Tuning a minibinder against a bacterial cytochrome c

A site made mostly of loops poses a problem of mixed chemistry. Nonpolar side chains lie among charged groups and exposed backbone, and a binder that covers them must compensate for the water it displaces. The target here was such a surface on cytochrome c from Pseudomonadota, and the binder was a helical protein of 91 residues.

Target sequence: MLALAFPACAGGSEEAMGKTIFTKTAQPSCTLCHALKDAGSSAEIGPNLDELKPDAERVAKAVKDGLGIMPAFGESLSDEQIKAVAHYVARATGAAK

Starting binder: QFSAEDVRQIMDSAMANMSRMMKKYKKERRRRKNGGGGDDDDDDDLDDFYAFLVEEMDSFIKAMRKEIEKSGNKEALKEFKKKVRKMKRLL

Predicted starting complex, target first:
């Protein structure tokens, strides 16, 4: 039986997908507007996410539906992708453990 | 790092979202007027929402201009100015 002792990358896989979405997949890229130290972005067009520390639910809602000037991504990102980027932001900012 | 294409993409996406929110605002304003409202609390919420959109637009325009000017890309700045005029018409 091939019971491989994989590194604990299941959560890392979602987090890695979320970071890729934040930096590259989302169009426009979140890094053009949002500061997030973990992602290497320092733009301040939108809120500084390290200061705001939004939880995953707050991020997911804003990404899916948009918020004020922030565009909606619900038609270009799947619900799975939105969940991944939301969990990434919440973990990267320390809003979630 | 800001190209004219980046400006188009960001501004078009923001304008689409603002247009959607402005449509909701105008529809709700019309509904309250036609319903013979008279509820002062409802009018305060609607005024607050409009003020929020105006302030968000102004802050966004200022921040976008600053980032584009840092890049030194004159073509991007020209595109930005065109989009700003279109964006303001949504209000």
């Amino acid at each position: 039986m091939l019971a491989l002792a994989f590194p604990a990358c299941a959560g890392g896989s979602e987090e890695a997908m979320g970071k890729t979405i934040f930096t590259k997949t989302a169009q426009p890229s979140c890094t053009l507007c949002h500061a997030l130290k973990d992602a290497g972005s320092s733009a301040e067009i939108g809120p500084n996410l390290d200061e705001l520390k939004p939880d995953a639910e707050r991020v997911a809602k804003a990404v899916k539906d948009g918020l004020g000037i922030m565009p909606a991504f619900g038609e270009s990102l799947s619900d799975e992708q939105i969940k991944a980027v939301a969990h990434y932001v919440a973990r990267a900012t320390g809003a979630a453990k | 790092q800001f190209s004219a294409e980046d400006v188009r993409q960001i501004m078009d996406s923001a304008m689409a979202n603002m247009s959607r929110m402005m449509k909701k605002y105008k529809k709700e304003r019309r509904r309250r007027k036609n319903g013979g409202g008279g509820d002062d609390d409802d009018d305060d919420d609607l005024d607050d929402f409009y003020a929020f959109l105006v302030e968000e637009m102004d802050s966004f325009i200022k921040a976008m201009r600053k980032e584009i000017e840092k890049s030194g890309n004159k073509e991007a700045l020209k595109e930005f100015k065109k989009k700003v005029r279109k964006m303001k018409r949504l209000l």

All structures and outcomes below came from computation, and none was measured. Each mutant was built on and compared with the template, meaning the best design up to that point. Substitutions always refer to the binder. The starting design had no reliably predicted position on the target.

1. Q9T/R20Y ranked about level with the starting design. In helix 1, an amide gave way to a short hydroxyl side chain and a positive charge to an aromatic ring. The binding mode remained uncertain, leaving no contacts to interpret, and neither substitution was kept.

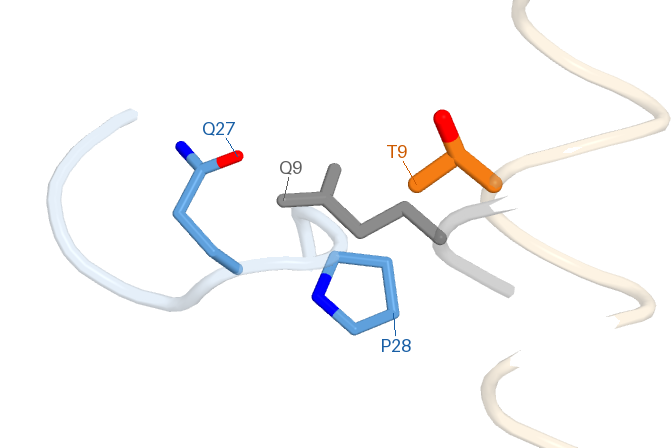
Q9T near target Q27 and P28, with the old side chain gray, the new one orange and target residues blue, as in every close-up. Throughout, dashed lines are the polar contacts of just the one model drawn; only those that persist from model to model count as bonds in the text.

2. N17Q outperformed the starting design in silico by a wide margin and became the template. A defined complex emerged, in which Q17 of helix 1 hydrogen-bonded to the backbone of target G68 and M70 and lay against target I69, M70 and P71. Glutamine carries the same amide as asparagine on a chain one methylene longer. That reach probably let it satisfy the loop's backbone while also fitting against its nonpolar side chains.

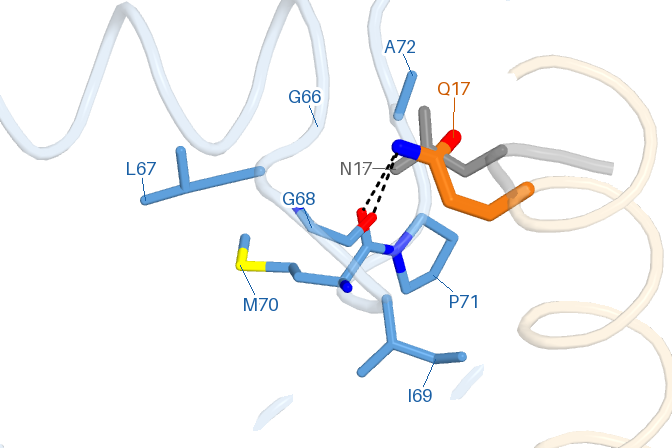
N17Q beside the target loop from G66 to A72.

3. E67Q left predicted binding essentially unchanged and was not adopted. In helix 2, E67 had touched target A43 and I45 and hydrogen-bonded to the backbone of target E44. Glutamine retained only the I45 contact. Either the lost interactions were worth little, or removing a negative charge near the acidic E44 offset them.

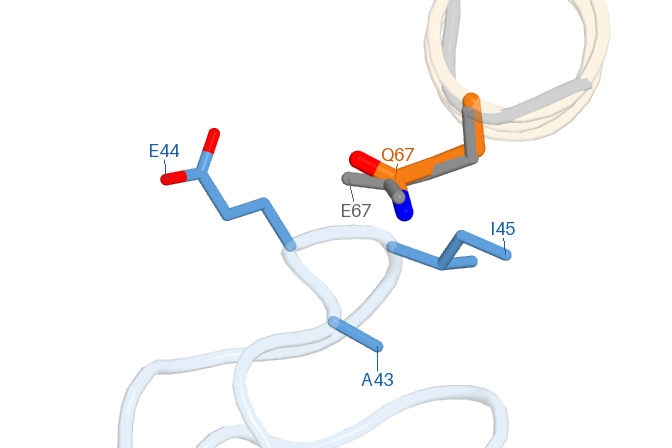
E67Q with target A43, E44 and I45.

4. F2M/I10V was computed to be favorable, and both substitutions joined N17Q in the template. In the N-terminal loop, F2 had rested on target L32 and I45, whereas methionine only grazed I45. In helix 1, valine preserved the isoleucine's contacts with target L32 and C33 and added target P28. Less bulk may have let this end of the binder settle more snugly, but the gain could not be assigned to either substitution alone.

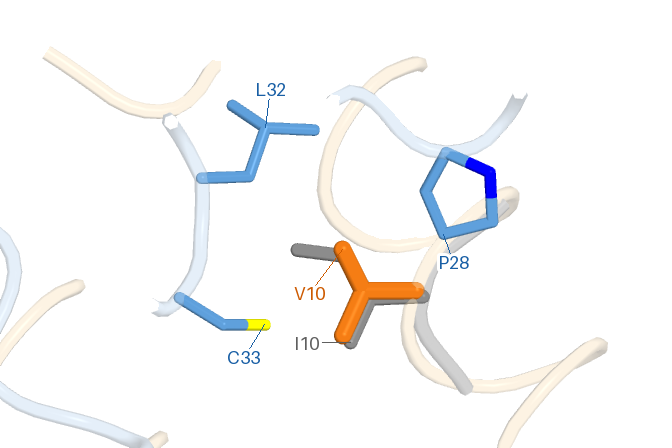
I10V with target P28, L32 and C33.

5. F60K ranked far lower than the template. The ring of F60, in helix 2, had spanned target I45 and I69, and with lysine there the binder could no longer be placed with confidence. A flexible, charged side chain is probably a poor replacement between two isoleucines, since it supplies less nonpolar surface and is costly to remove from water.

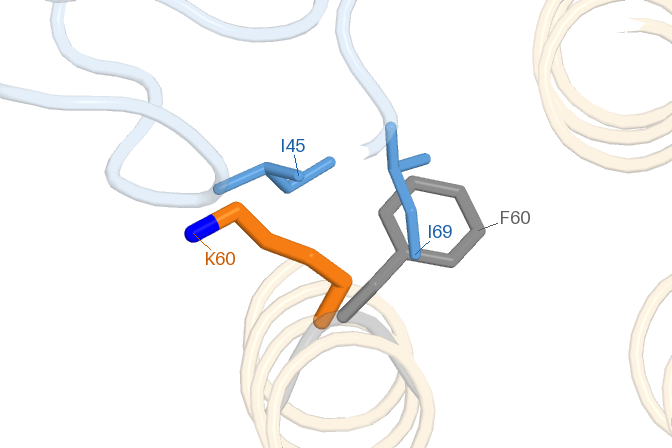
F60K with target I45 and I69.

6. Q17E/F60P was predicted to impair binding severely. No dependable complex remained. Glutamate cannot donate hydrogen bonds as the Q17 amide could to the target backbone, while proline removed the ring that had covered target I45 and I69 and was likely to distort helix 2. Either substitution might have been enough.

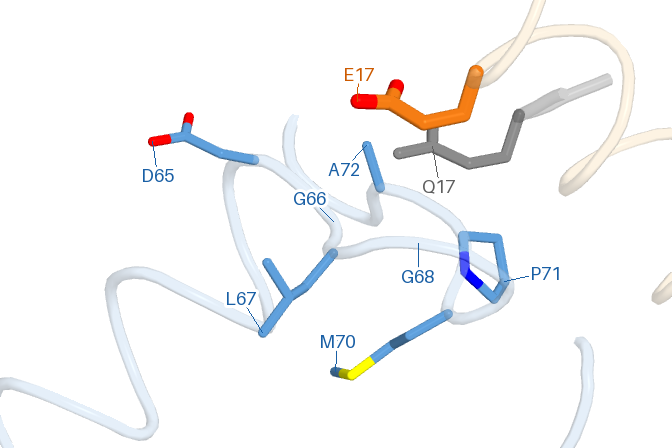
Q17E beside target D65 to G68 and M70 to A72.

7. M87Q underperformed in silico. Methionine had reached from helix 3 to target I69, but glutamine made no persistent contact with the target. The two are similar in length, which suggested that the nonpolar character of methionine was what suited this isoleucine.

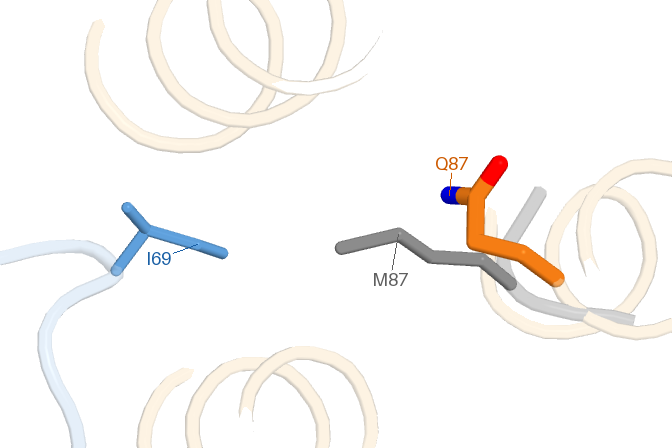
M87Q with target I69.

8. E56L was inferior by the score. From helix 2, E56 had hydrogen-bonded to the backbone of target I69, and leucine instead pressed against target G68 and I69. The added packing apparently did not repay the lost bond. Covering a polar backbone group without giving it a partner is generally costly.

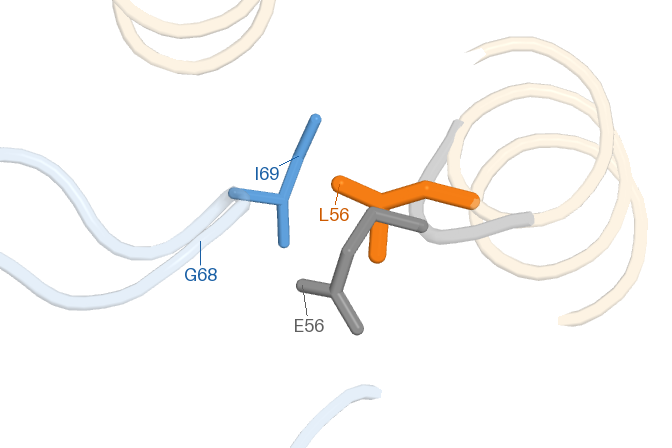
E56L with target G68 and I69.

9. D6E/E67I was computed to be unfavorable. Position 6, in helix 1, stayed against target L32. Isoleucine at 67 still touched target I45 but gave up target A43 and the bond to the E44 backbone, while binder E56 gained contact with target G68. E67Q had lost the same interactions without penalty, so the contacts did not explain this decline.

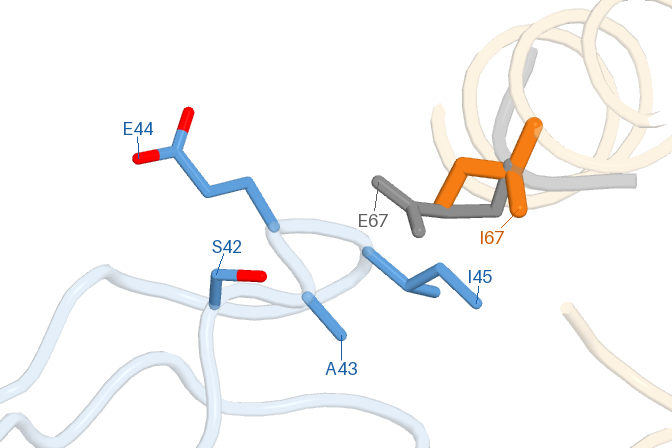
E67I with target S42, A43, E44 and I45.

10. D6N made no appreciable difference to the ranking, and the template stood. Asparagine lay against target L32 just as aspartate had. The two have nearly the same shape, so the negative charge seemed unimportant for this contact.

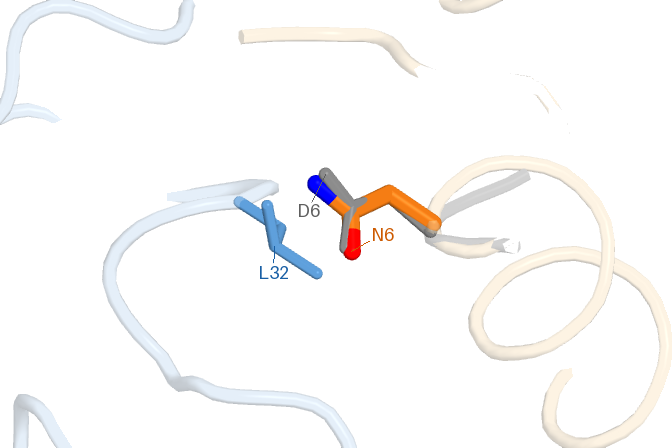
D6N with target L32.

11. Q17N/D43V underperformed heavily in silico. Asparagine still bonded to the backbone of target G68 and M70 and touched target P71, but it no longer packed against target I69 or M70. Binder M87 also lost its hold on I69. Binder position 43, in helix 2, made no lasting target contact as either residue. The shortened side chain at 17 was the likelier cause, in line with mutant 2, although an effect of D43V on the fold could not be excluded.

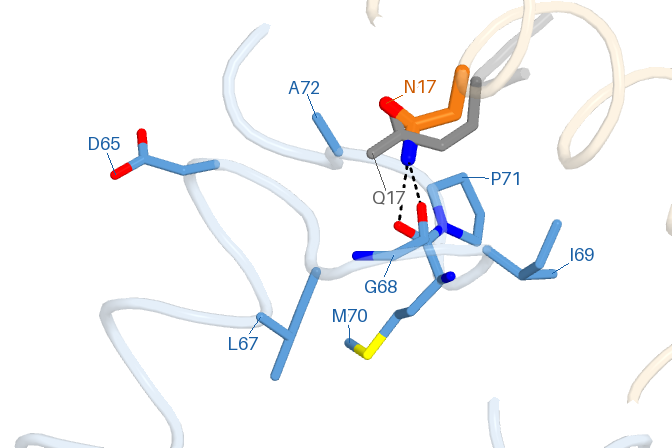
Q17N with target D65 and L67 to A72.

12. D42T scored on a par with the template and was set aside. Neither aspartate nor threonine at this helix 2 position engaged the target steadily, consistent with a residue outside the interface.

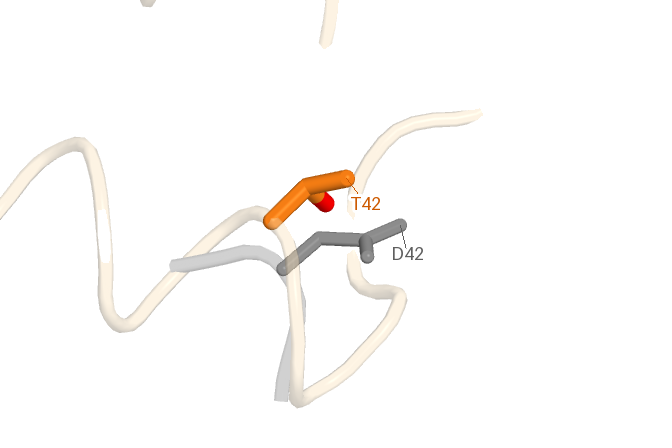
D42T, with no target residue near enough to be drawn.

13. A14V/A63I ranked lower. Locally nothing was lost: valine in helix 1 kept target I69 and added P71, and isoleucine in helix 2 still met target I45. Elsewhere, however, binder E56 lost its bond to the target I69 backbone, binder E67 left target A43, and binder M87 left I69. One or both of the larger, branched side chains may have wedged the helices out of position.

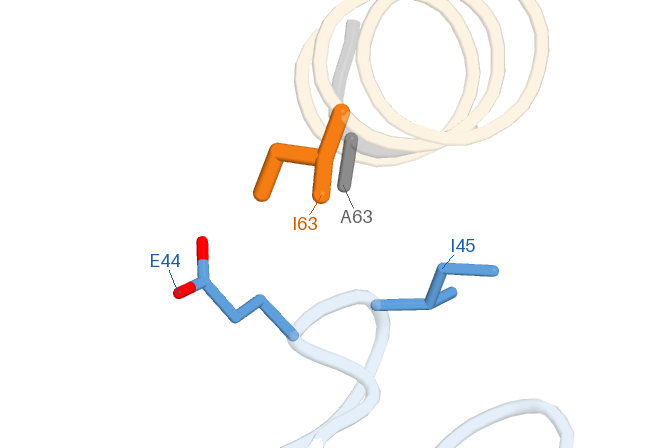
A63I with target E44 and I45.

14. S59D was neutral in silico and was not retained. Although it lay next to F60 in helix 2, position 59 had no consistent target contact before or after, so the new charge probably faced solvent.

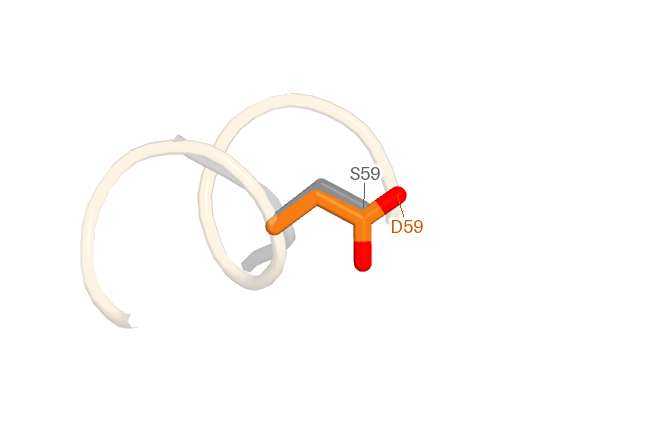
S59D, which has no target residue within drawing range.

15. Q17R/M64H was predicted to impair binding. Arginine bonded to the backbone of target D65 and G68 and lay along target G66, I69 and M70, giving up the M70 backbone bond and the P71 contact. Histidine in helix 2 touched target I45 as methionine had, and binder M2 picked up target L32. Arginine may have overshot the spot that glutamine filled, or the more polar histidine may have suited I45 less well.

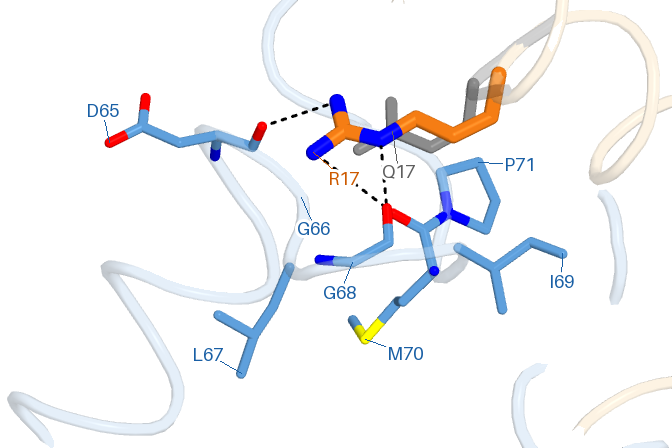
Q17R with the target stretch from D65 to P71.

16. S13A/E67A ranked alongside the template without replacing it. Alanine at 13, in helix 1, kept the serine's contacts with target P28 and P71, so the hydroxyl appeared dispensable. Alanine at 67 touched only target I45, and binder E56 gained target G68. As with E67Q, losing the bond to the target E44 backbone may have been balanced by relief of repulsion between the two glutamates.

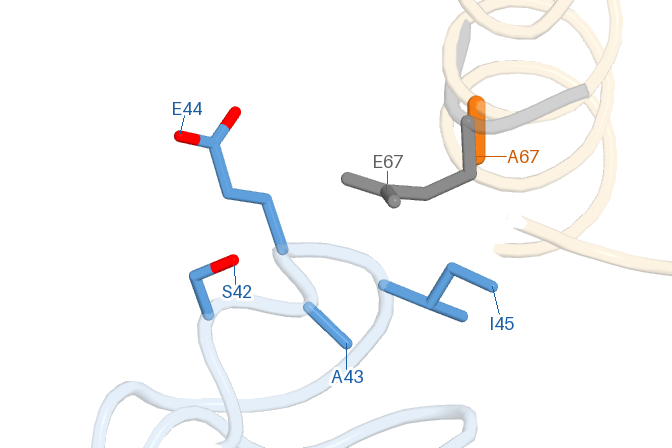
E67A with target S42 to I45.

17. Q17W/E67K was far inferior by the score. The modelled complex became unreliable. Position 67 had tolerated glutamine and alanine, so suspicion fell mainly on tryptophan, whose rigid rings could hardly copy the glutamine's fit against target G68 to P71. The charge reversal was not tested separately.

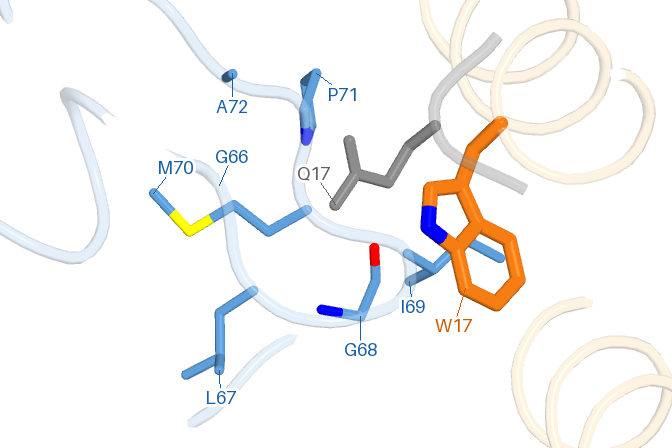
Q17W beside target G66 to A72.

18. M57E/A63S was computed to be neither favorable nor unfavorable, and was dropped. In helix 2, M57 had only brushed target I69, and glutamate made no stable contact, so there was little to lose. Serine at 63 stayed against target I45, suggesting that a small side chain sufficed there even when polar.

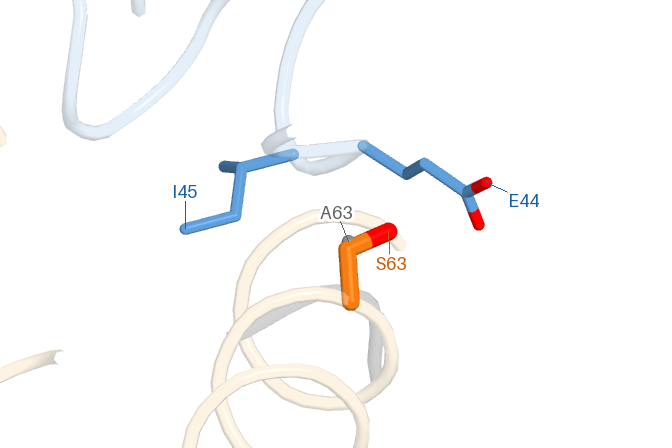
A63S with target E44 and I45.

19. A14Y/R20Q ranked much lower than the template. In helix 1, A14 had sat against target I69 and R20 had hydrogen-bonded to the backbone of target D65, but the mutant had no well-defined binding mode. Tyrosine may have been too large for the alanine's space, and glutamine too short to reach D65. Their effects could not be separated.

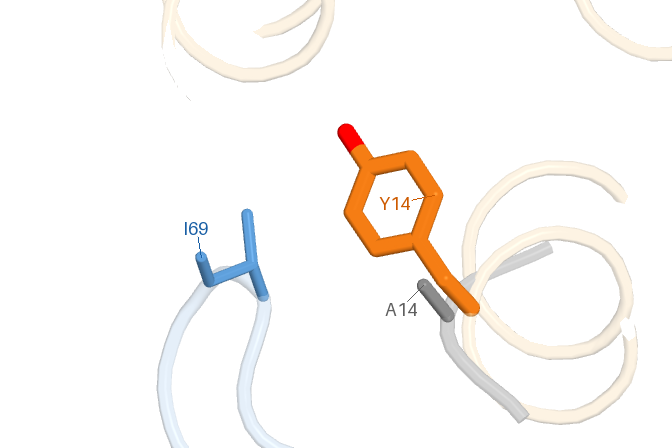
A14Y with target I69.

The best design overall was mutant 4, carrying F2M/I10V/N17Q. It ranked far higher than the start and had a confidently predicted interface.

Final binder: QMSAEDVRQVMDSAMAQMSRMMKKYKKERRRRKNGGGGDDDDDDDLDDFYAFLVEEMDSFIKAMRKEIEKSGNKEALKEFKKKVRKMKRLL

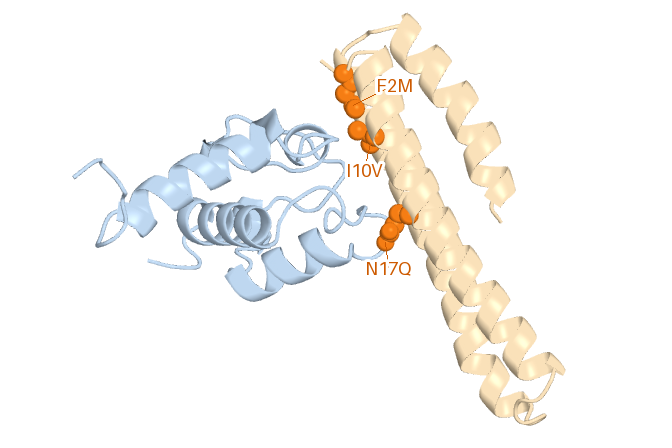
The whole final complex, with the target pale blue, the binder pale orange and side chains that differ from the start as orange spheres.

For this target, the predictions favored nonpolar cover for its I45 and I69, together with hydrogen-bond partners for the nearby loop backbone. On the binder, the clearest preferences were glutamine at 17, which both bonded to and packed against that loop, and phenylalanine at 60, bridging the two isoleucines. Methionine at 87 and a hydrogen-bonding glutamate at 56 supported them at target I69. V10, favored jointly with M2, covered target P28, L32 and C33. The final model also paired binder Q9 with target Q27, binder R20 with the target D65 backbone and binder K70 with target E44 in a salt bridge, although their individual worth was not established.

The predictions argued against a charge at binder position 60, a polar replacement at 87, and trading the backbone bond at 56 for nonpolar contact. With less certainty, since those substitutions came in pairs, they disfavored shorter, bulkier or charged residues at 17, proline at 60, and added bulk at 14 or 63. Positions 6, 13, 42, 57, 59 and 67 each accepted at least one substitution with little computed effect, but none of those changes brought a gain.